A minibinder against the DNA polymerase beta domain protein region from Rhodothermus marinus

Target sequence: MDPLLSDREALMARLRPVLEARPEVVFALLFGSVARGQATPLSDVDVGIYTEQPLDLPELGGLVNELEQVAGRPVDVVELREALEQWPALAYEAVAHGKLIFCRDEDRWVDFKCRTFLAYFDTEPLRRMMRDAFLERLKKGQLAERRYAGIPPSS

Starting binder sequence: MEFGERFAYKVIRKLARLHENGLISLEQVREISEKVFEEVEGEDDEDRAYYIANEIIRRALEQ

Backbone model:
Amino acid sequence: MDPLLSDREALMARLRPVLEARPEVVFALLFGSVARGQATPLSDVDVGIYTEQPLDLPELGGLVNELEQVAGRPVDVVELREALEQWPALAYEAVAHGKLIFCRDEDRWVDFKCRTFLAYFDTEPLRRMMRDAFLERLKKGQLAERRYAGIPPSS
Amino acid sequence: MEFGERFAYKVIRKLARLHENGLISLEQVREISEKVFEEVEGEDDEDRAYYIANEIIRRALEQ
């Protein structure tokens, strides 16, 4: 067994109880260099969380502190829904190359993966299909107060 | 949700589940979805669009 893979699995096992203790966390990912098996002793630990409601600052701070205690090194926590809205490439990194630490709801996880793919893939046929749907809503006088998978309308 | 958005979501969701189950790679998610969207471009019939998408995905899985 590759020692770096064994260290990663041990790290995830230490992180899991801290994350699972918080019922609002639906699933969590280890991502970044540690998840890819490319970490050094100086690498931060990147953790993505998907929550029912955003954590307030005290809740987030407490979570980060507990994760750092069990990891023995700095931990960066990213809320995945926010990351998808603001930094699709970061969300894609977490989804595509990350490792699932735990998951309460596989359908929610697959849905998030899907929305991340939709937001991150930048192919001409997909762009045309999304543009045409937007134009159809304009023709019908139905402009977007609707929420949909985090993909902004194209003009 | 307009048909194009609903269709794109359903196609990508199916591919995302296949990827989660280890049946296709990330590269295949991108490639298969692009082929589907190209093949259904201009199609007005929803049932026909889903038929085309499912046939493309089925053939990809047989490889």
């Amino acid at each position: 067994m590759d020692p770096l893979l064994s260290d990663r699995e041990a790290l995830m096992a230490r992180l899991r109880p801290v994350l699972e203790a918080r019922p609002e966390v639906v699933f969590a990912l280890l991502f970044g260099s540690v998840a890819r098996g490319q970490a050094t002793p100086l690498s931060d630990v990147d953790v993505g969380i998907y929550t029912e409601q955003p954590l307030d600052l005290p809740e987030l701070g407490g979570l980060v502190n507990e994760l750092e205690q069990v990891a023995g090194r700095p931990v960066d926590v990213v809320e995945l829904r926010e990351a998808l809205e603001q930094w699709p490439a970061l969300a894609y990194e977490a989804v595509a190359h990350g490792k699932l630490i735990f998951c309460r709801d596989e359908d929610r996880w697959v849905d998030f993966k899907c929305r991340t793919f939709l937001a991150y893939f930048d192919t001409e046929p997909l762009r045309r299909m999304m543009r045409d749907a937007f134009l159809e809503r304009l023709k019908k006088g139905q402009l977007a107060e609707r929420r949909y998978a985090g993909i902004p309308p194209s003009s | 949700m307009e048909f194009g958005e609903r269709f794109a979501y359903k196609v990508i969701r199916k591919l995302a589940r296949l990827h989660e189950n280890g049946l296709i790679s990330l590269e295949q998610v991108r490639e298969i979805s692009e082929k589907v969207f190209e093949e259904v471009e201009g199609e007005d019939d929803e049932d026909r669009a889903y038929y085309i998408a499912n046939e493309i995905i089925r053939r990809a899985l047989e490889q």

The site on this Rhodothermus marinus protein was mostly helical. At its centre lay a hydrophobic patch formed by target Cys114, Phe117, Leu118 and Phe121, continuing through Pro125, Leu126 and Met129. Charged target residues flanked it, with Glu106, Asp107, Asp111 and Lys113 at one end and Arg128, Asp132, Glu136, Arg137 and Lys140 at the other. The 63-residue binder met this surface with its first two helices and nearby loops.

All structures and binding effects described here came from computation, and none is an experimental observation. In each round a script mutated the reference, meaning the best design so far, and the variant was compared with it.

Round 1. E41Y replaced a binder loop glutamate that lay against target Arg128 and formed a salt bridge with it. The variant was predicted to bind better and became the reference. Tyr41 still rested on Arg128 and now made a hydrogen bond to target Asp132. A tyrosine offers a broad ring for an arginine to lie along and a hydroxyl for a second partner, a combination that probably outweighed the lost charge pair.

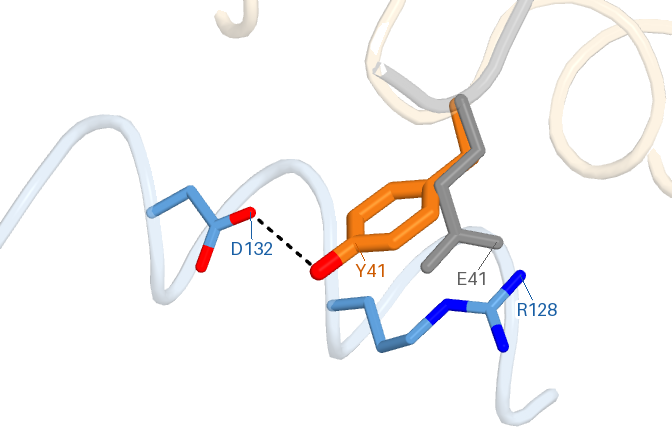
E41Y beside target Arg128 and Asp132, with the old side chain in gray, the new one in orange and target residues in blue. Dashes in these pictures mark polar contacts in a single prediction; the text goes by what most predictions agree on, which may be fewer bonds.

Round 2. E5R reversed a charge in the binder's first helix, where Glu5 touched target Met130 and Ala133 and formed a salt bridge with Arg137. The mutation was predicted to be harmful and was dropped. Arg5 retained only the Met130 contact. The likely cost was trading an attraction to Arg137 for a positive charge that it would repel.

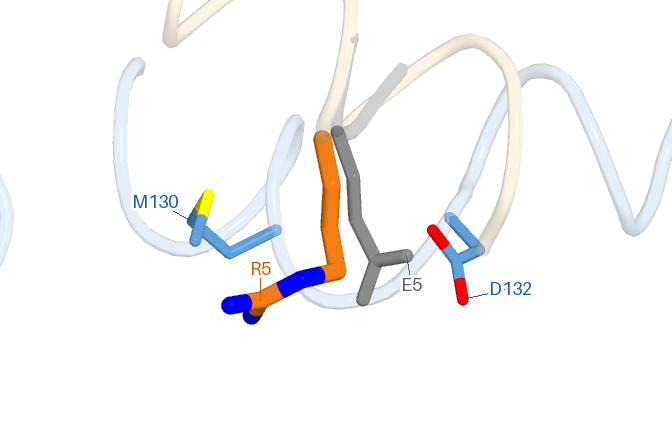
E5R with target Met130 and Asp132, the old binder overlaid on the new pose.

Round 3. Late in the first helix, binder His19 made a hydrogen bond to target Lys113, and H19I put a branched hydrocarbon in its place. This variant was expected to be a far weaker binder, so the reference stood. It could not be placed reliably on the target, leaving its contacts unknown. An isoleucine side chain cannot accept a hydrogen bond, which suggested that the polar link to Lys113 mattered.

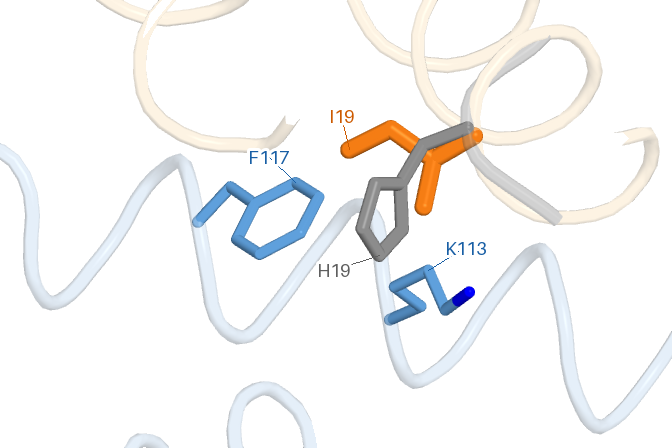
H19I with target Lys113 and Phe117, the variant overlaid on the earlier design's pose.

Round 4. F7H changed the ring of binder Phe7, a first-helix residue that leaned on target Met129. The design was predicted to bind much worse and was set aside. His7 only grazed Met129. Methionine's flexible, sulfur-containing chain sits well against a phenyl ring, and the smaller, more polar histidine probably could not reproduce that fit.

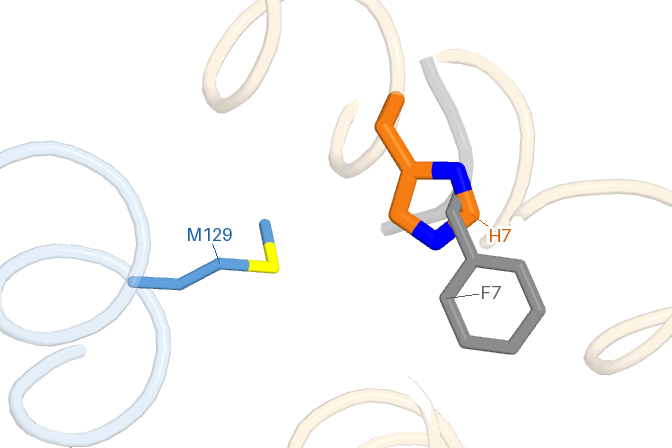
F7H next to target Met129.

Round 5. E20N shortened and neutralized a side chain at the end of the binder's first helix. Glu20 had touched target Trp109 and Val110, with a hydrogen bond to Trp109 and a salt bridge to Lys113, while sitting near the similarly charged Glu106. The mutation was predicted to be helpful and joined E41Y in the reference. Asn20 made hydrogen bonds to target Glu106 and Lys113 and lay against Trp109 and Lys113. Elsewhere, salt bridges from binder Arg13 to target Asp111 and from binder Arg17 to target Glu106 disappeared. A neutral amide plausibly suited this spot between opposite charges because it could engage the lysine without repelling the glutamate.

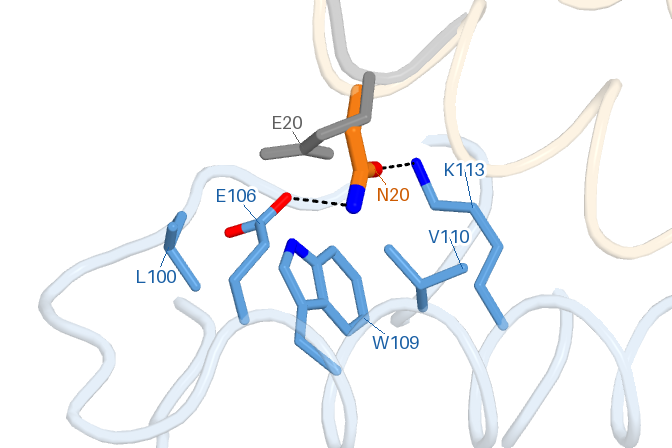
E20N among target Leu100, Glu106, Trp109, Val110 and Lys113.

Round 6. I12M altered the middle of the first helix, where binder Ile12 sat against target Cys114, Phe117, Leu118 and Phe121. The result was expected to be a stronger binder, and the reference now carried E41Y/E20N/I12M. Met12 touched the same residues, so no new partner explained the gain. Being longer, unbranched and more flexible, methionine may have followed the contours of the hydrophobic patch more closely.

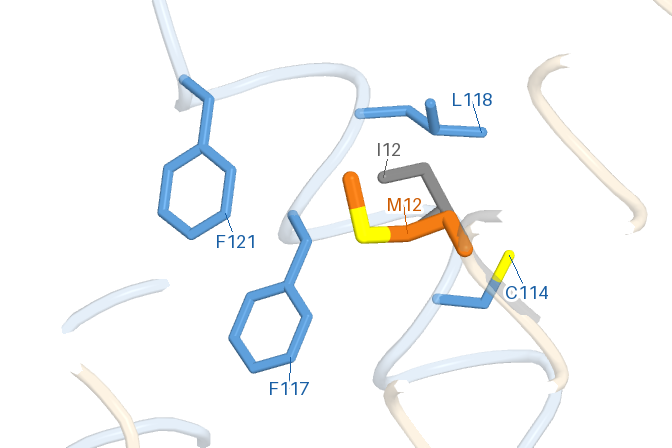
I12M with target Cys114, Phe117, Leu118 and Phe121.

Round 7. E2R reversed a charge in the binder's opening loop. Glu2 touched target Ala133, Glu136 and Arg137 and paired with Lys140, although Glu136 put another negative charge close by. The mutation was predicted to be harmless but no help, and it was not kept. Arg2 merely brushed Glu136 and Lys140, while binder Met1 gained a contact with target Met129. Losing an attraction and a repulsion together may have left the balance even.

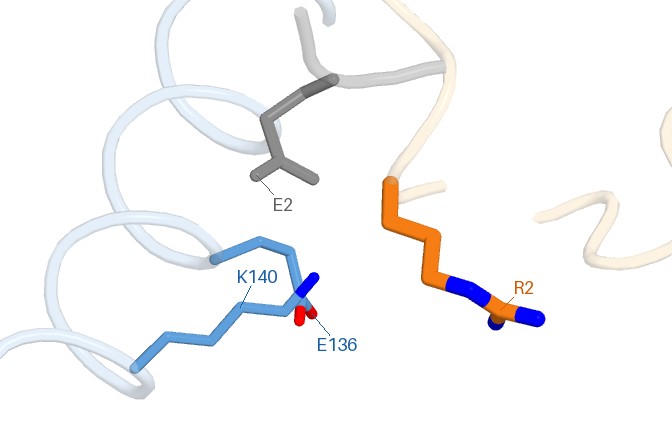
E2R with target Glu136 and Lys140, the old binder overlaid on the new pose.

Round 8. In the second helix, binder Leu26 nestled against target Tyr92, Ala96 and Phe117, and L26K exchanged it for lysine. The variant was predicted to bind far worse, and leucine stayed. No trustworthy arrangement of the complex emerged. The likely difficulty was that a charged amine must give up favorable contacts with water to enter such a nonpolar site, and none of leucine's partners offered a compensating charge.

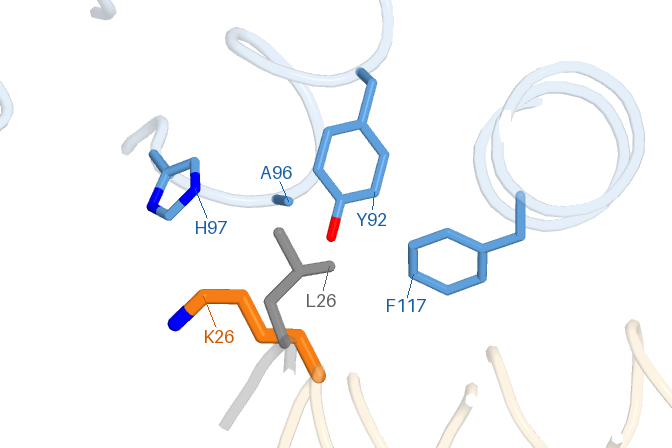
L26K with target Tyr92, Ala96, His97 and Phe117.

Round 9. R13K swapped one positive residue for another in the first helix, where binder Arg13 formed a salt bridge with target Asp107 and touched Val110 and Cys114. Predicted binding was about the same, so the reference kept arginine. Lys13 preserved all of these interactions. A long side chain with a positive tip appeared to be sufficient here.

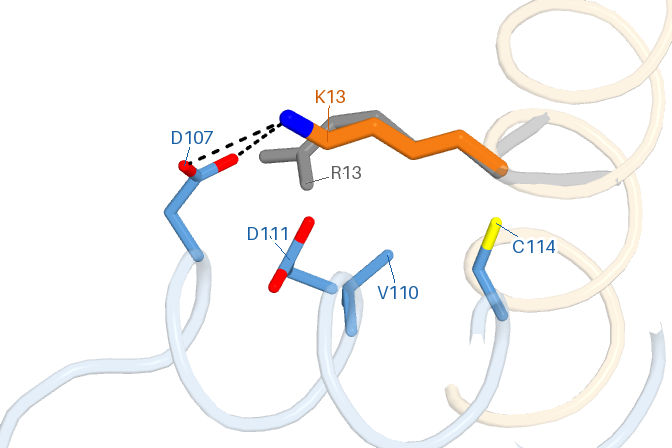
R13K with target Asp107, Val110, Asp111 and Cys114.

Round 10. H19Q returned to binder His19, the first-helix hydrogen-bond partner of target Lys113. This mutation was predicted to be harmless, though without a gain it was not carried forward. Gln19 maintained the bond. Neighboring binder Asn20 stopped packing against target Trp109 and Lys113, but gained a hydrogen bond to Trp109 and a contact with Val110. Set beside H19I, the result suggested that position 19 needed a hydrogen-bond acceptor more than it needed a ring.

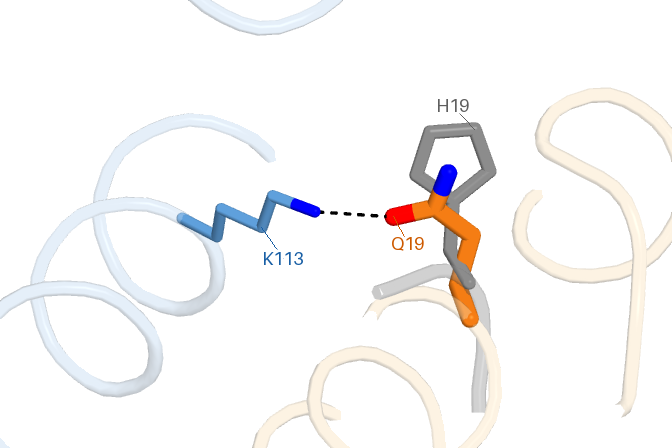
H19Q next to target Lys113.

Round 11. V36A trimmed binder Val36, a second-helix residue with no consistent contact with the target. The variant was expected to bind about as well as the reference, which remained in place. Ala36 did not engage the target either, and the binder apparently tolerated the smaller side chain.

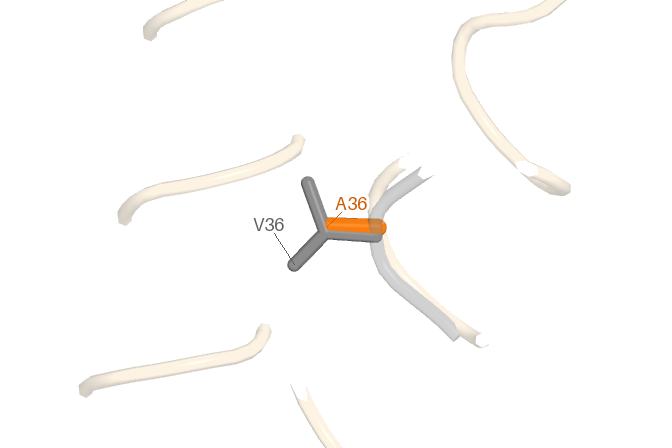
V36A, with no target residue near enough to be drawn.

Round 12. F7W enlarged the first-helix ring with which binder Phe7 met target Met129. The mutation was predicted to be very harmful and was discarded. Despite its size, Trp7 held no lasting contact with the target. Since both histidine and tryptophan had fared badly, aromatic character alone seemed insufficient, and the position probably depended on phenylalanine's particular size and nonpolar face.

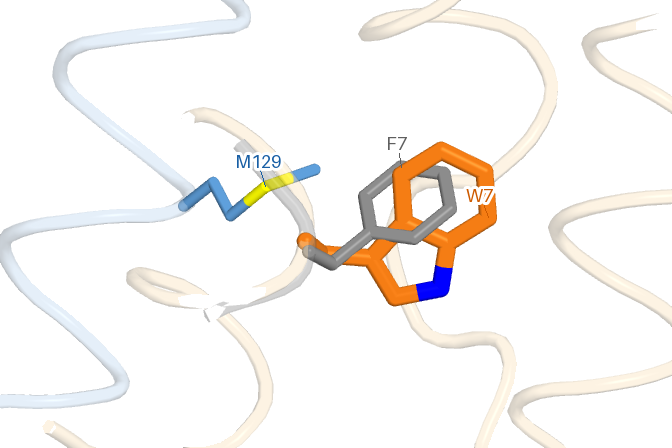
F7W next to target Met129.

Round 13. D44E lengthened an acidic binder loop residue that had no regular partner on the target. Predicted binding was essentially unchanged, and Asp44 was retained. Glu44 also found no partner, so preserving the charge in this loop presumably altered little that the target could sense.

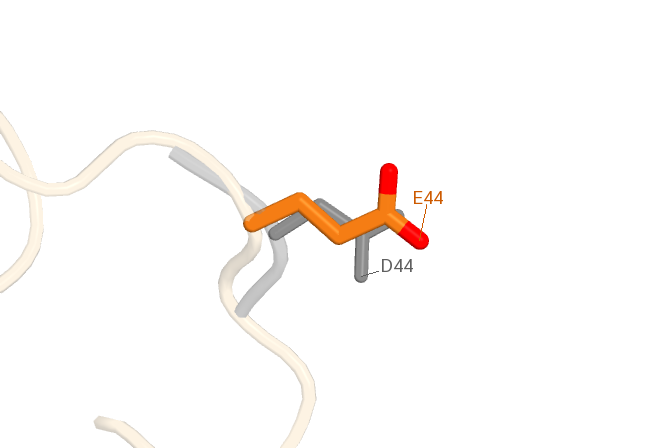
D44E, with no target residue close enough to appear.

Round 14. E2S put a small, neutral residue in the opening loop, where binder Glu2 touched target Ala133, Glu136 and Arg137 and formed a salt bridge with Lys140. The variant was predicted to bind neither better nor worse and was not adopted. Ser2 still touched Ala133 and Arg137, but the Lys140 bridge was gone, as was one between binder Glu38 and target Arg128. With negative, positive and neutral residues all faring alike, position 2 seemed to contribute little overall.

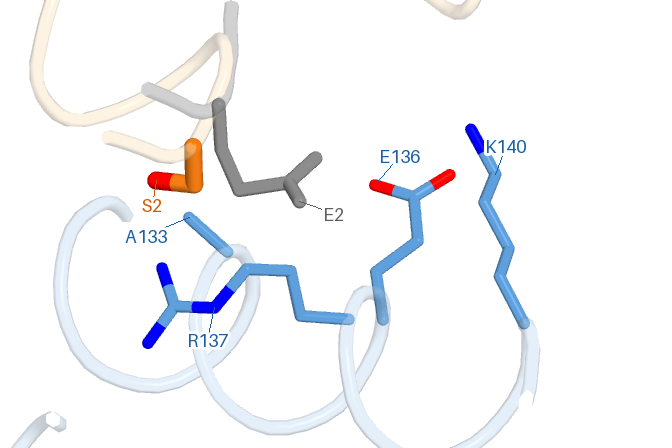
E2S with target Ala133, Glu136, Arg137 and Lys140.

Round 15. V40A shortened binder Val40, which sat at the end of the second helix without a persistent target contact. The mutation was predicted to be harmless, and the reference was left as it was. Ala40 likewise stayed out of the interface. Binder Glu2 lost its contact with target Arg137, apparently at little cost.

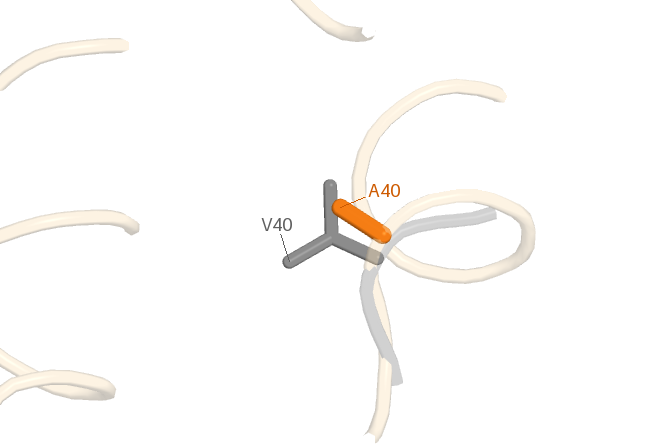
V40A, with no target residue within drawing distance.

Round 16. R30E reversed the charge of binder Arg30, which lay against target Phe121 from the second helix. The variant was expected to be a much weaker binder and was rejected. Glu30 still touched Phe121, but the binder shifted on the target. Binder Glu2 and Glu5 both lost contact with target Ala133, and Glu2 lost its bridge to Lys140. The local contacts did not explain so large a drop. Arginine's length and positive charge suit an aromatic neighbor, and they may have helped to set the binder's orientation.

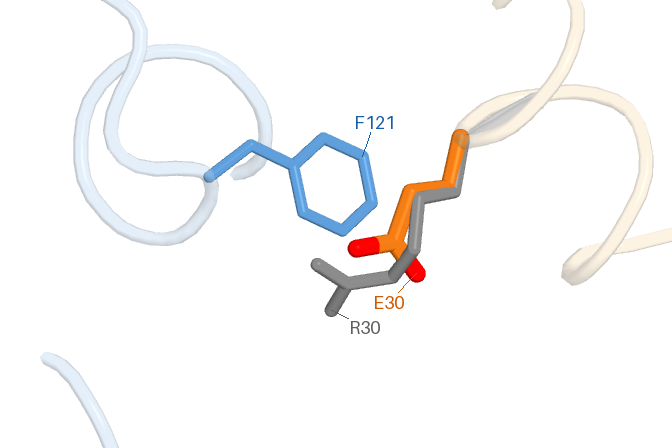
R30E with target Phe121, the old binder overlaid on the new pose.

The best design overall carried I12M/E20N/E41Y. It was predicted to bind far better than the starting design, and its interface was modelled with confidence. In that model, binder Asn20 kept its hydrogen bond to target Lys113 but not the one to Glu106, which paired with binder Arg17 again.

Final binder sequence: MEFGERFAYKVMRKLARLHNNGLISLEQVREISEKVFEEVYGEDDEDRAYYIANEIIRRALEQ

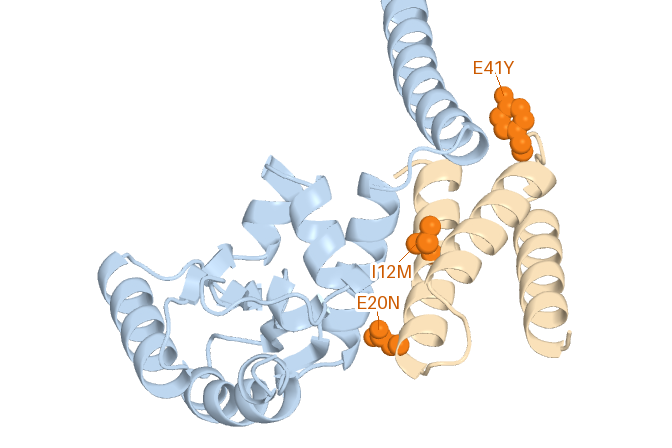
The whole final complex, with the target in pale blue, the binder in pale orange and the side chains changed by I12M/E20N/E41Y as orange spheres.

Taken together, the predictions favored well-fitted nonpolar side chains along the target's hydrophobic surface: methionine over isoleucine at binder position 12, leucine at 26 and phenylalanine at 7. Binder Tyr9, Ala16, Val29 and Phe37 also covered this surface, although their importance went untested. Around it, the models favored a hydrogen-bond acceptor at binder position 19 for target Lys113, a neutral amide at 20 between target Glu106 and Lys113, and tyrosine at 41 to span target Arg128 and Asp132. They also favored keeping binder Glu5 opposite target Arg137 and binder Arg30 against target Phe121. Either arginine or lysine served at binder position 13, and positions 2, 36, 40 and 44 tolerated the substitutions tried. The binder changes that the predictions argued against were a smaller polar ring or a bulkier one at 7, a nonpolar residue at 19, a charge at 26 and charge reversal at 5 or 30.